# Binder edits against NADH-quinone oxidoreductase subunit F

Target, NADH-quinone oxidoreductase subunit F from the Terrabacteria group (possibly a single domain): MDINVCIGSACHLKGSYDVIKEFQKLLKEYNLEDKITLKGAFCLNHCVEAVSTKIDNEKVISMTPEKVKPLLEEIAKEHKWNI

Starting minibinder: GRQPRVLIADRSDRFSAREFRRAVERRVGRIARLVVEIRRDGNRYDIDIILAVGTSDDILLDAFFIAARILERMGIDAVLTLATVEVN

All structures and outcomes here are computed predictions about the interface, not measurements.

## Trial 1: Glu72 to His, Ala78 to Ile

Is predicted binding worse or better with binder edits Glu72 to His and Ala78 to Ile than with the parent sequence, the best design so far?

Result: Much worse. Glu72, on the binder's second helix, hydrogen bonds to target Ser9 and its backbone and touches Gly8 and Phe42. Histidine keeps only Phe42, suggesting that this target loop suits a carboxylate. Binder position 78 merely grazes the target either way.

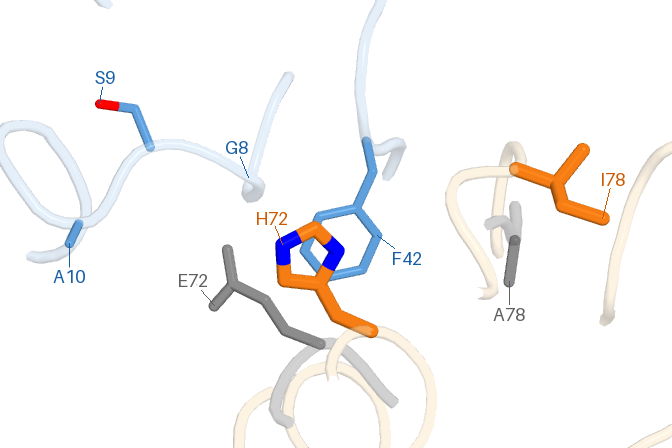
Glu72 to His and Ala78 to Ile near target Ser9 and Phe42, with old side chains gray, new ones orange and target residues blue. The close-ups each come from a single predicted structure, whose polar contacts are dashed; the text follows the consensus of the predictions, so the two can differ.

## Trial 2: Asp62 to His, Leu80 to Gln

Is the variant with Asp62 to His and Leu80 to Gln predicted to outperform the parent sequence?

Result: No, it underperforms. His62 rests against target Tyr17 without aspartate's hydrogen bond. On the binder's fourth strand, Gln80 loses leucine's contact with target Ile7 and its backbone bond to Gly40, perhaps because a polar side chain settles poorly there.

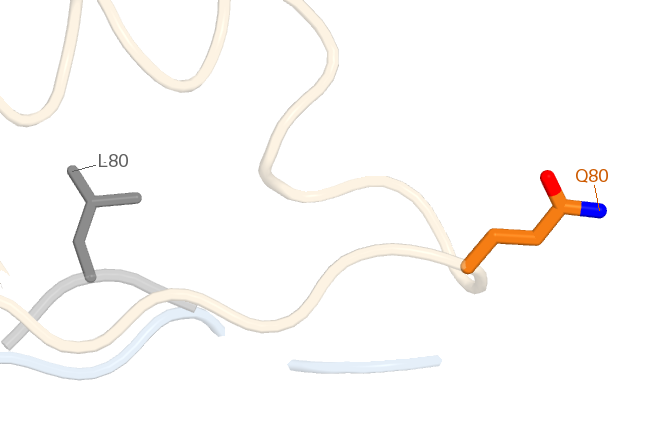
Leu80 to Gln, with the old binder laid onto the new pose and no target residue close enough to draw.

## Trial 3: Glu72 to Val, Ile76 to Met

What is the predicted binding outcome of Glu72 to Val with Ile76 to Met?

Result: A reduction. Valine still touches target Phe42, but its side chain cannot hydrogen bond to Ser9. Binder loop position 76 stays peripheral. Binder Ala78 gains a backbone bond to target Phe42, while Asp62 loses its bond to target Tyr17.

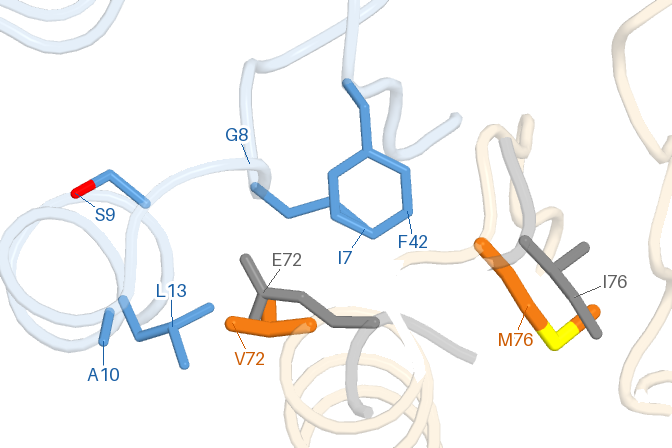
Glu72 to Val and Ile76 to Met near target Ser9 and Phe42.

## Trial 4: Asp62 to Asn, Phe65 to Leu

Is modelled binding worse or better with Asp62 to Asn and Phe65 to Leu?

Result: Far worse. The binder's Phe65 ring spans target Ile7, Ser16, Tyr17 and Ile20, whereas the smaller leucine reaches only Tyr17. Asn62 also drops the hydrogen bond to Tyr17, so either edit could be responsible.

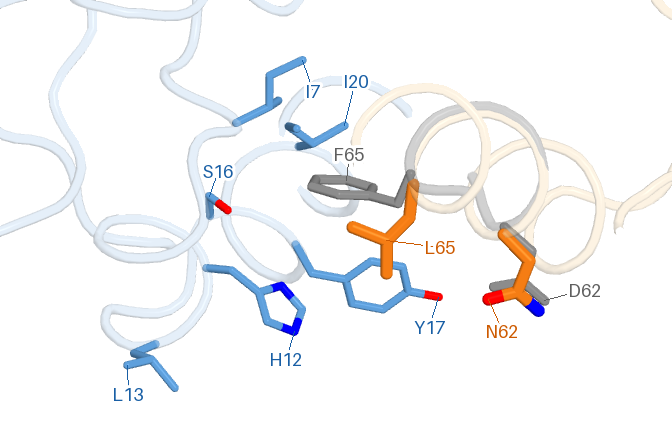
Phe65 to Leu and Asp62 to Asn near target Ile7, Tyr17 and Ile20.

## Trial 5: Leu71 to Ala, Leu80 to Glu

Are Leu71 to Ala and Leu80 to Glu expected to beat the parent sequence?

Result: No, they fall far behind. Alanine appears too short to replace leucine against target Phe42. Glu80 brings charge to a greasy spot and loses both target Ile7 and the backbone bond to Gly40.

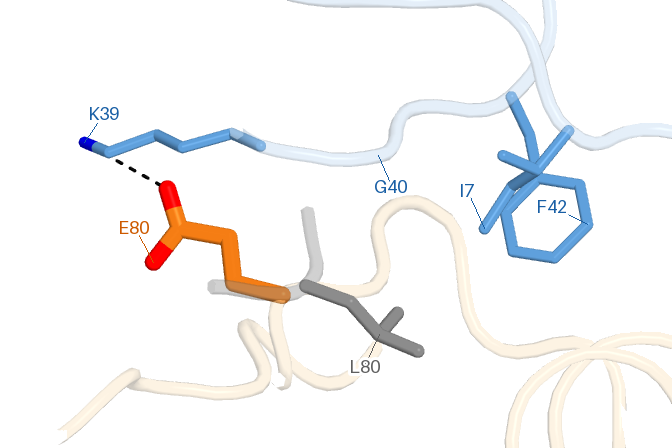
Leu80 to Glu near target Ile7, Lys39 and Gly40.

## Trial 6: Leu61 to Trp, Leu80 to Tyr

What do Leu61 to Trp and Leu80 to Tyr do to predicted binding?

Result: They reduce it sharply. Binder Leu61 nestles against Tyr17, Ile20 and Lys21 on the target's helix. Large rings may crowd this site or position 80, but the variant has no reliable placement to confirm that.

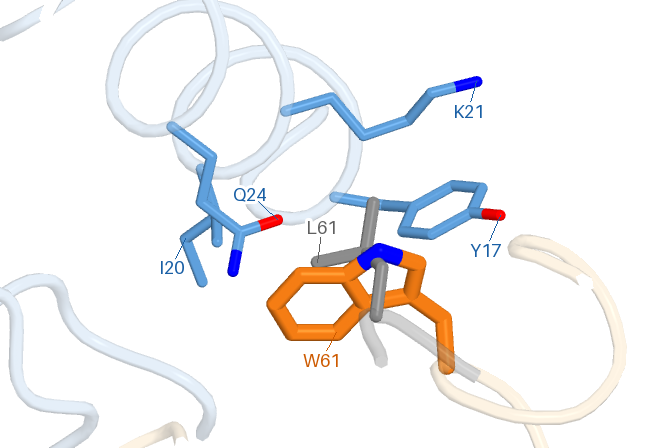
Leu61 to Trp near target Tyr17, Ile20 and Lys21.

## Trial 7: Asp57 to Thr, Ala68 to Met

Is computed binding worse or better with Asp57 to Thr and Ala68 to Met?

Result: Much worse. Threonine lacks the charge for Asp57's salt bridge with target Lys28, and methionine adds bulk where alanine meets target Ile7. Both are plausible causes, though the variant's position is uncertain.

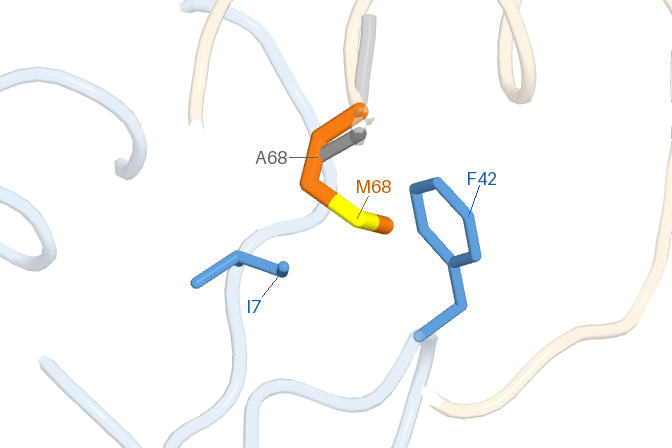
Ala68 to Met near target Ile7 and Phe42.

## Trial 8: Asp58 to Leu, Leu61 to Lys

Is the variant with Asp58 to Leu and Leu61 to Lys predicted to outperform the parent sequence?

Result: No, it does far worse. The edits remove the acid paired with target Lys21 and put a positive charge in place of the leucine touching it. Repulsion is possible, but no dependable binding arrangement emerges.

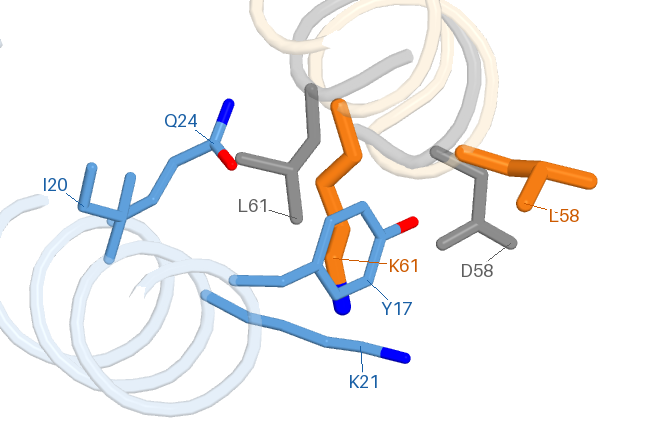
Leu61 to Lys and Asp58 to Leu, laid onto the earlier pose near target Tyr17 and Lys21.

## Trial 9: Phe64 to Tyr, Phe65 to Leu

What is the expected binding outcome of Phe64 to Tyr with Phe65 to Leu?

Result: A large reduction. Both phenylalanines cover target Ile7 and Ile20. Adding a hydroxyl to one and shrinking the other may spoil that nonpolar fit, although the new contacts cannot be established.

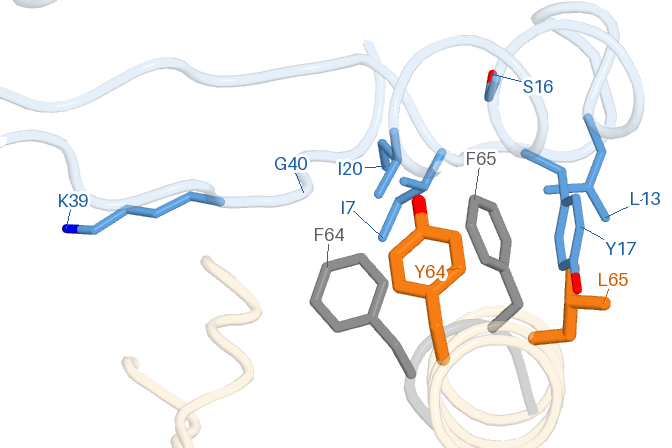
Phe64 to Tyr and Phe65 to Leu, laid onto the earlier pose near target Ile7 and Ile20.

## Trial 10: Phe64 to Pro, Ala78 to Leu

Is predicted binding worse or better with Phe64 to Pro and Ala78 to Leu?

Result: Far worse. Proline removes a ring lying against target Ile7, Ile20 and Gly40, and tends to break helices. Leucine enlarges a binder loop residue near target Phe42. The predicted complex is too uncertain to show which matters.

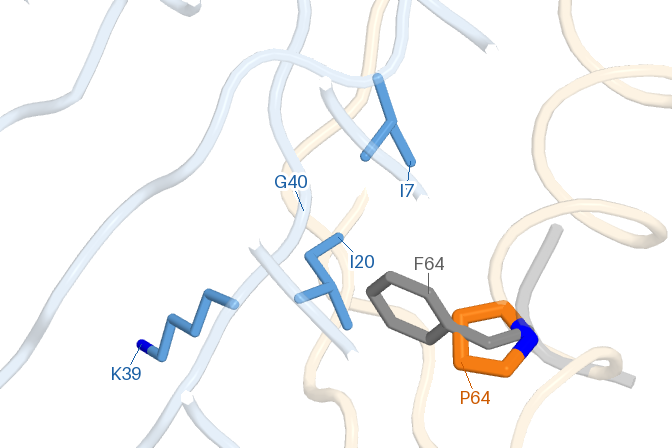
Phe64 to Pro near target Ile7, Ile20 and Gly40.

## Trial 11: Ser16 to Asp, Leu60 to Arg

Are Ser16 to Asp and Leu60 to Arg expected to beat the parent sequence?

Result: Yes, and both carry forward. Binder loop position 16 makes no lasting target contact, and arginine, like leucine, only brushes target Gln24, so their own contacts do not explain the gain. Elsewhere, binder Leu82 adds a backbone bond to target Leu38, extending the strand pairing.

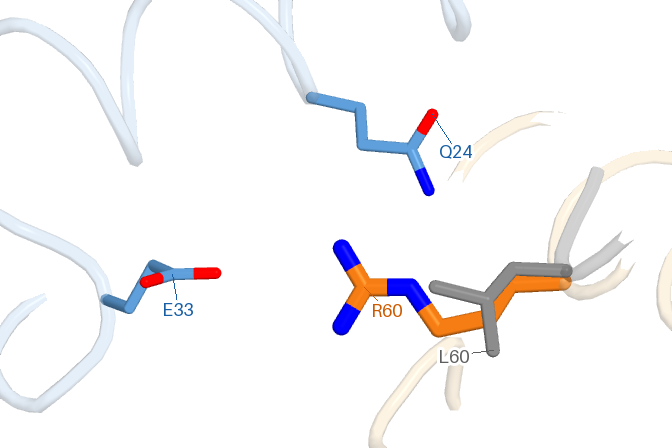
Leu60 to Arg near target Gln24 and Glu33.

## Trial 12: Asp10 to Leu, Val79 to Thr

What is the modelled binding outcome of Asp10 to Leu with Val79 to Thr?

Result: An improvement, and both join the parent sequence. Position 10, on the binder's first strand, stays off the interface, while threonine leans on target Lys39 as valine does. The benefit may be indirect: binder Arg60 now hydrogen bonds to target Gln24, and Ala68 meets target Phe42, although Leu80 leaves target Ile7.

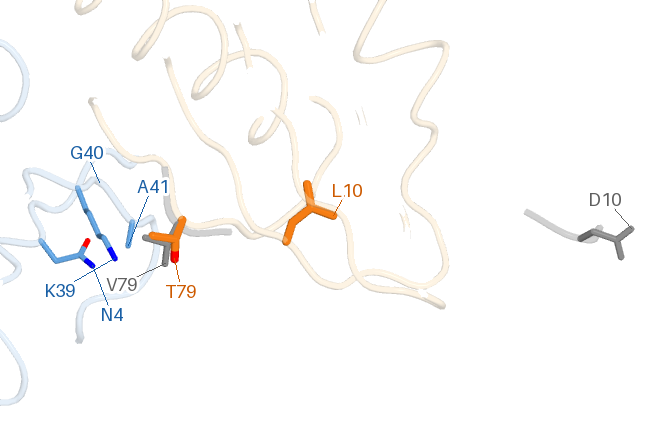
Val79 to Thr and Asp10 to Leu, with target Asn4, Lys39, Gly40 and Ala41.

## Trial 13: Glu19 to Arg, Arg60 to Gln

Is computed binding worse or better with Glu19 to Arg and Arg60 to Gln?

Result: Neither; it is about the same, and the parent sequence stays. Glutamine preserves the hydrogen bond to target Gln24, suggesting that this contact needs no positive charge. Position 19, on the binder's first helix, remains off the interface.

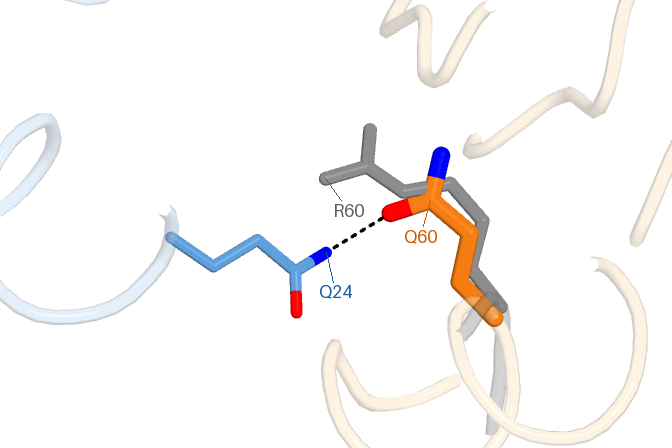
Arg60 to Gln beside target Gln24.

## Trial 14: Asp58 to Ser, Leu80 to Arg

Is the variant with Asp58 to Ser and Leu80 to Arg predicted to outperform the parent sequence?

Result: No, it falls well short. Asp58 only skims the target in this parent sequence, and serine gains a backbone hydrogen bond with target Tyr17. However, the binder shifts and Arg80 loses the bond to target Gly40, as glutamine and glutamate do.

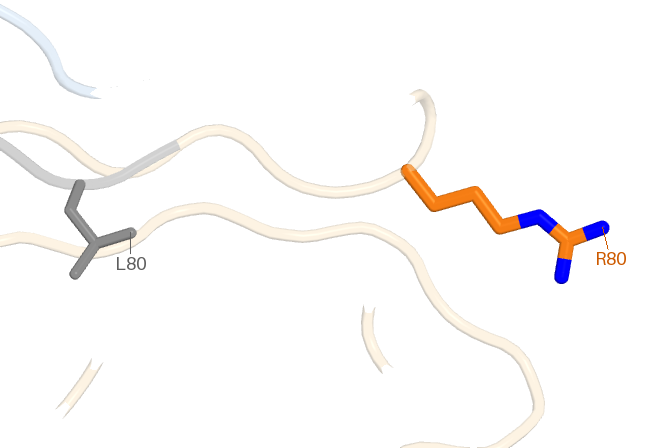
Leu80 to Arg, with the old binder laid onto the new pose and no target residue close enough to draw.

## Trial 15: Phe64 to Ala, Glu72 to Asp

What do Phe64 to Ala and Glu72 to Asp do to predicted binding?

Result: They reduce it. Alanine gives up the ring's contacts with target Ile7 and Ile20. Aspartate keeps the charge and touches target Phe42 but loses the bonds to Ser9, suggesting that glutamate's extra reach matters.

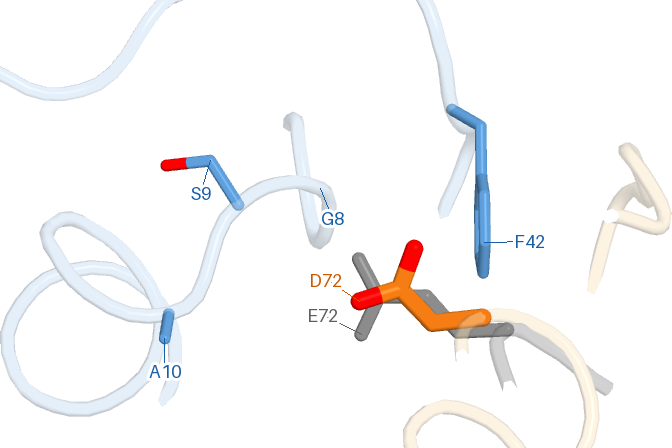
Glu72 to Asp near target Ser9 and Phe42.

## Trial 16: Leu61 to His, Asp62 to Phe

Is modelled binding worse or better with Leu61 to His and Asp62 to Phe?

Result: Much worse. Histidine retains leucine's neighbors and adds hydrogen bonds to target Gln24 and the Tyr17 backbone. These may not repay the cost of burying a polar ring. Phe62 also forfeits the bond to target Tyr17.

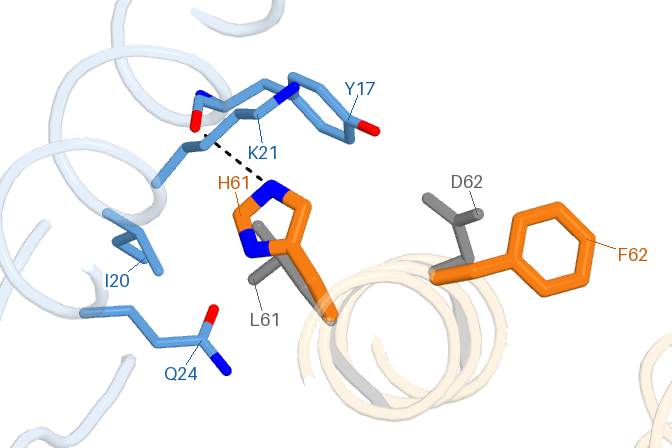
Leu61 to His and Asp62 to Phe near target Tyr17 and Gln24.

## Trial 17: Leu61 to Arg, Phe65 to Leu

Are Leu61 to Arg and Phe65 to Leu expected to beat the parent sequence?

Result: No, they do far worse. The binder moves, and Arg61 forms a salt bridge with target Asp18 while leaving Ile20 and Lys21. Leu65 touches only target Leu13, and binder Asp57 loses target Lys28. The new bridge apparently cannot offset these losses.

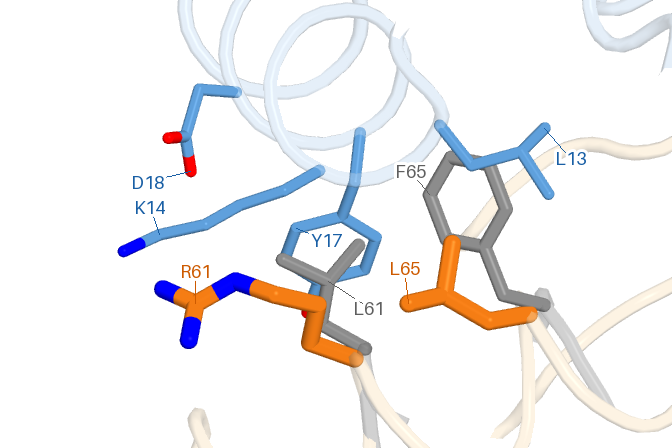
Phe65 to Leu and Leu61 to Arg near target Leu13, Tyr17 and Asp18, with the old binder laid onto the new pose.

## Trial 18: Leu61 to Thr, Leu82 to Lys

What is the predicted binding outcome of Leu61 to Thr with Leu82 to Lys?

Result: A large reduction. The shorter threonine misses target Ile20. Lys82 hydrogen bonds to target Gln24 but loses both packing and backbone pairing with Leu38, probably a poor trade.

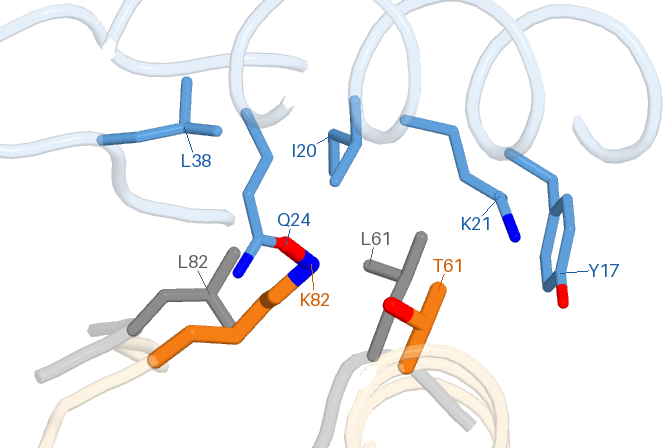
Leu61 to Thr and Leu82 to Lys near target Ile20, Gln24 and Leu38.

## The final design

The best design comes from trial 12 and carries Asp10 to Leu, Ser16 to Asp, Leu60 to Arg and Val79 to Thr. Its interface is confidently modelled, and it is predicted to bind far better than the start.

Final sequence: GRQPRVLIALRSDRFDAREFRRAVERRVGRIARLVVEIRRDGNRYDIDIILAVGTSDDIRLDAFFIAARILERMGIDATLTLATVEVN

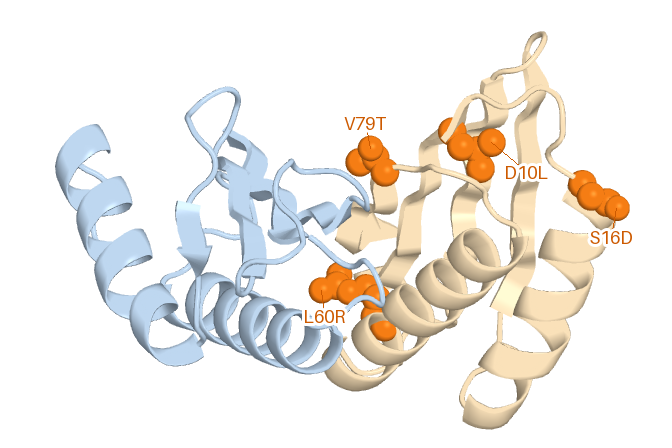
The final complex, with the target pale blue, the binder pale orange and side chains that differ from the start as orange spheres.

## What this target wants

Because the edits come in pairs, single-position preferences are inferences. The predictions favor a nonpolar face on the binder's second helix: Leu61, Phe64 and Phe65 cover the target patch around Ile7, Tyr17 and Ile20, while a small Ala68 and Leu71 meet target Phe42.

Around that face, they favor Asp57 for target Lys28, Asp62 for target Tyr17, the longer Glu72 for target Ser9, and arginine or glutamine at 60 for target Gln24. On the binder's strand, Leu80 and Leu82 pair with the target backbone at Gly40 and Leu38, while Thr79 and Thr81 rest against target Lys39.

The predictions disfavor polar, charged or bulkier replacements for leucines 61 and 80, lysine at 82, altering either central phenylalanine, and giving up the Ser9 bonds. New hydrogen bonds or salt bridges do not rescue variants that disturb this core.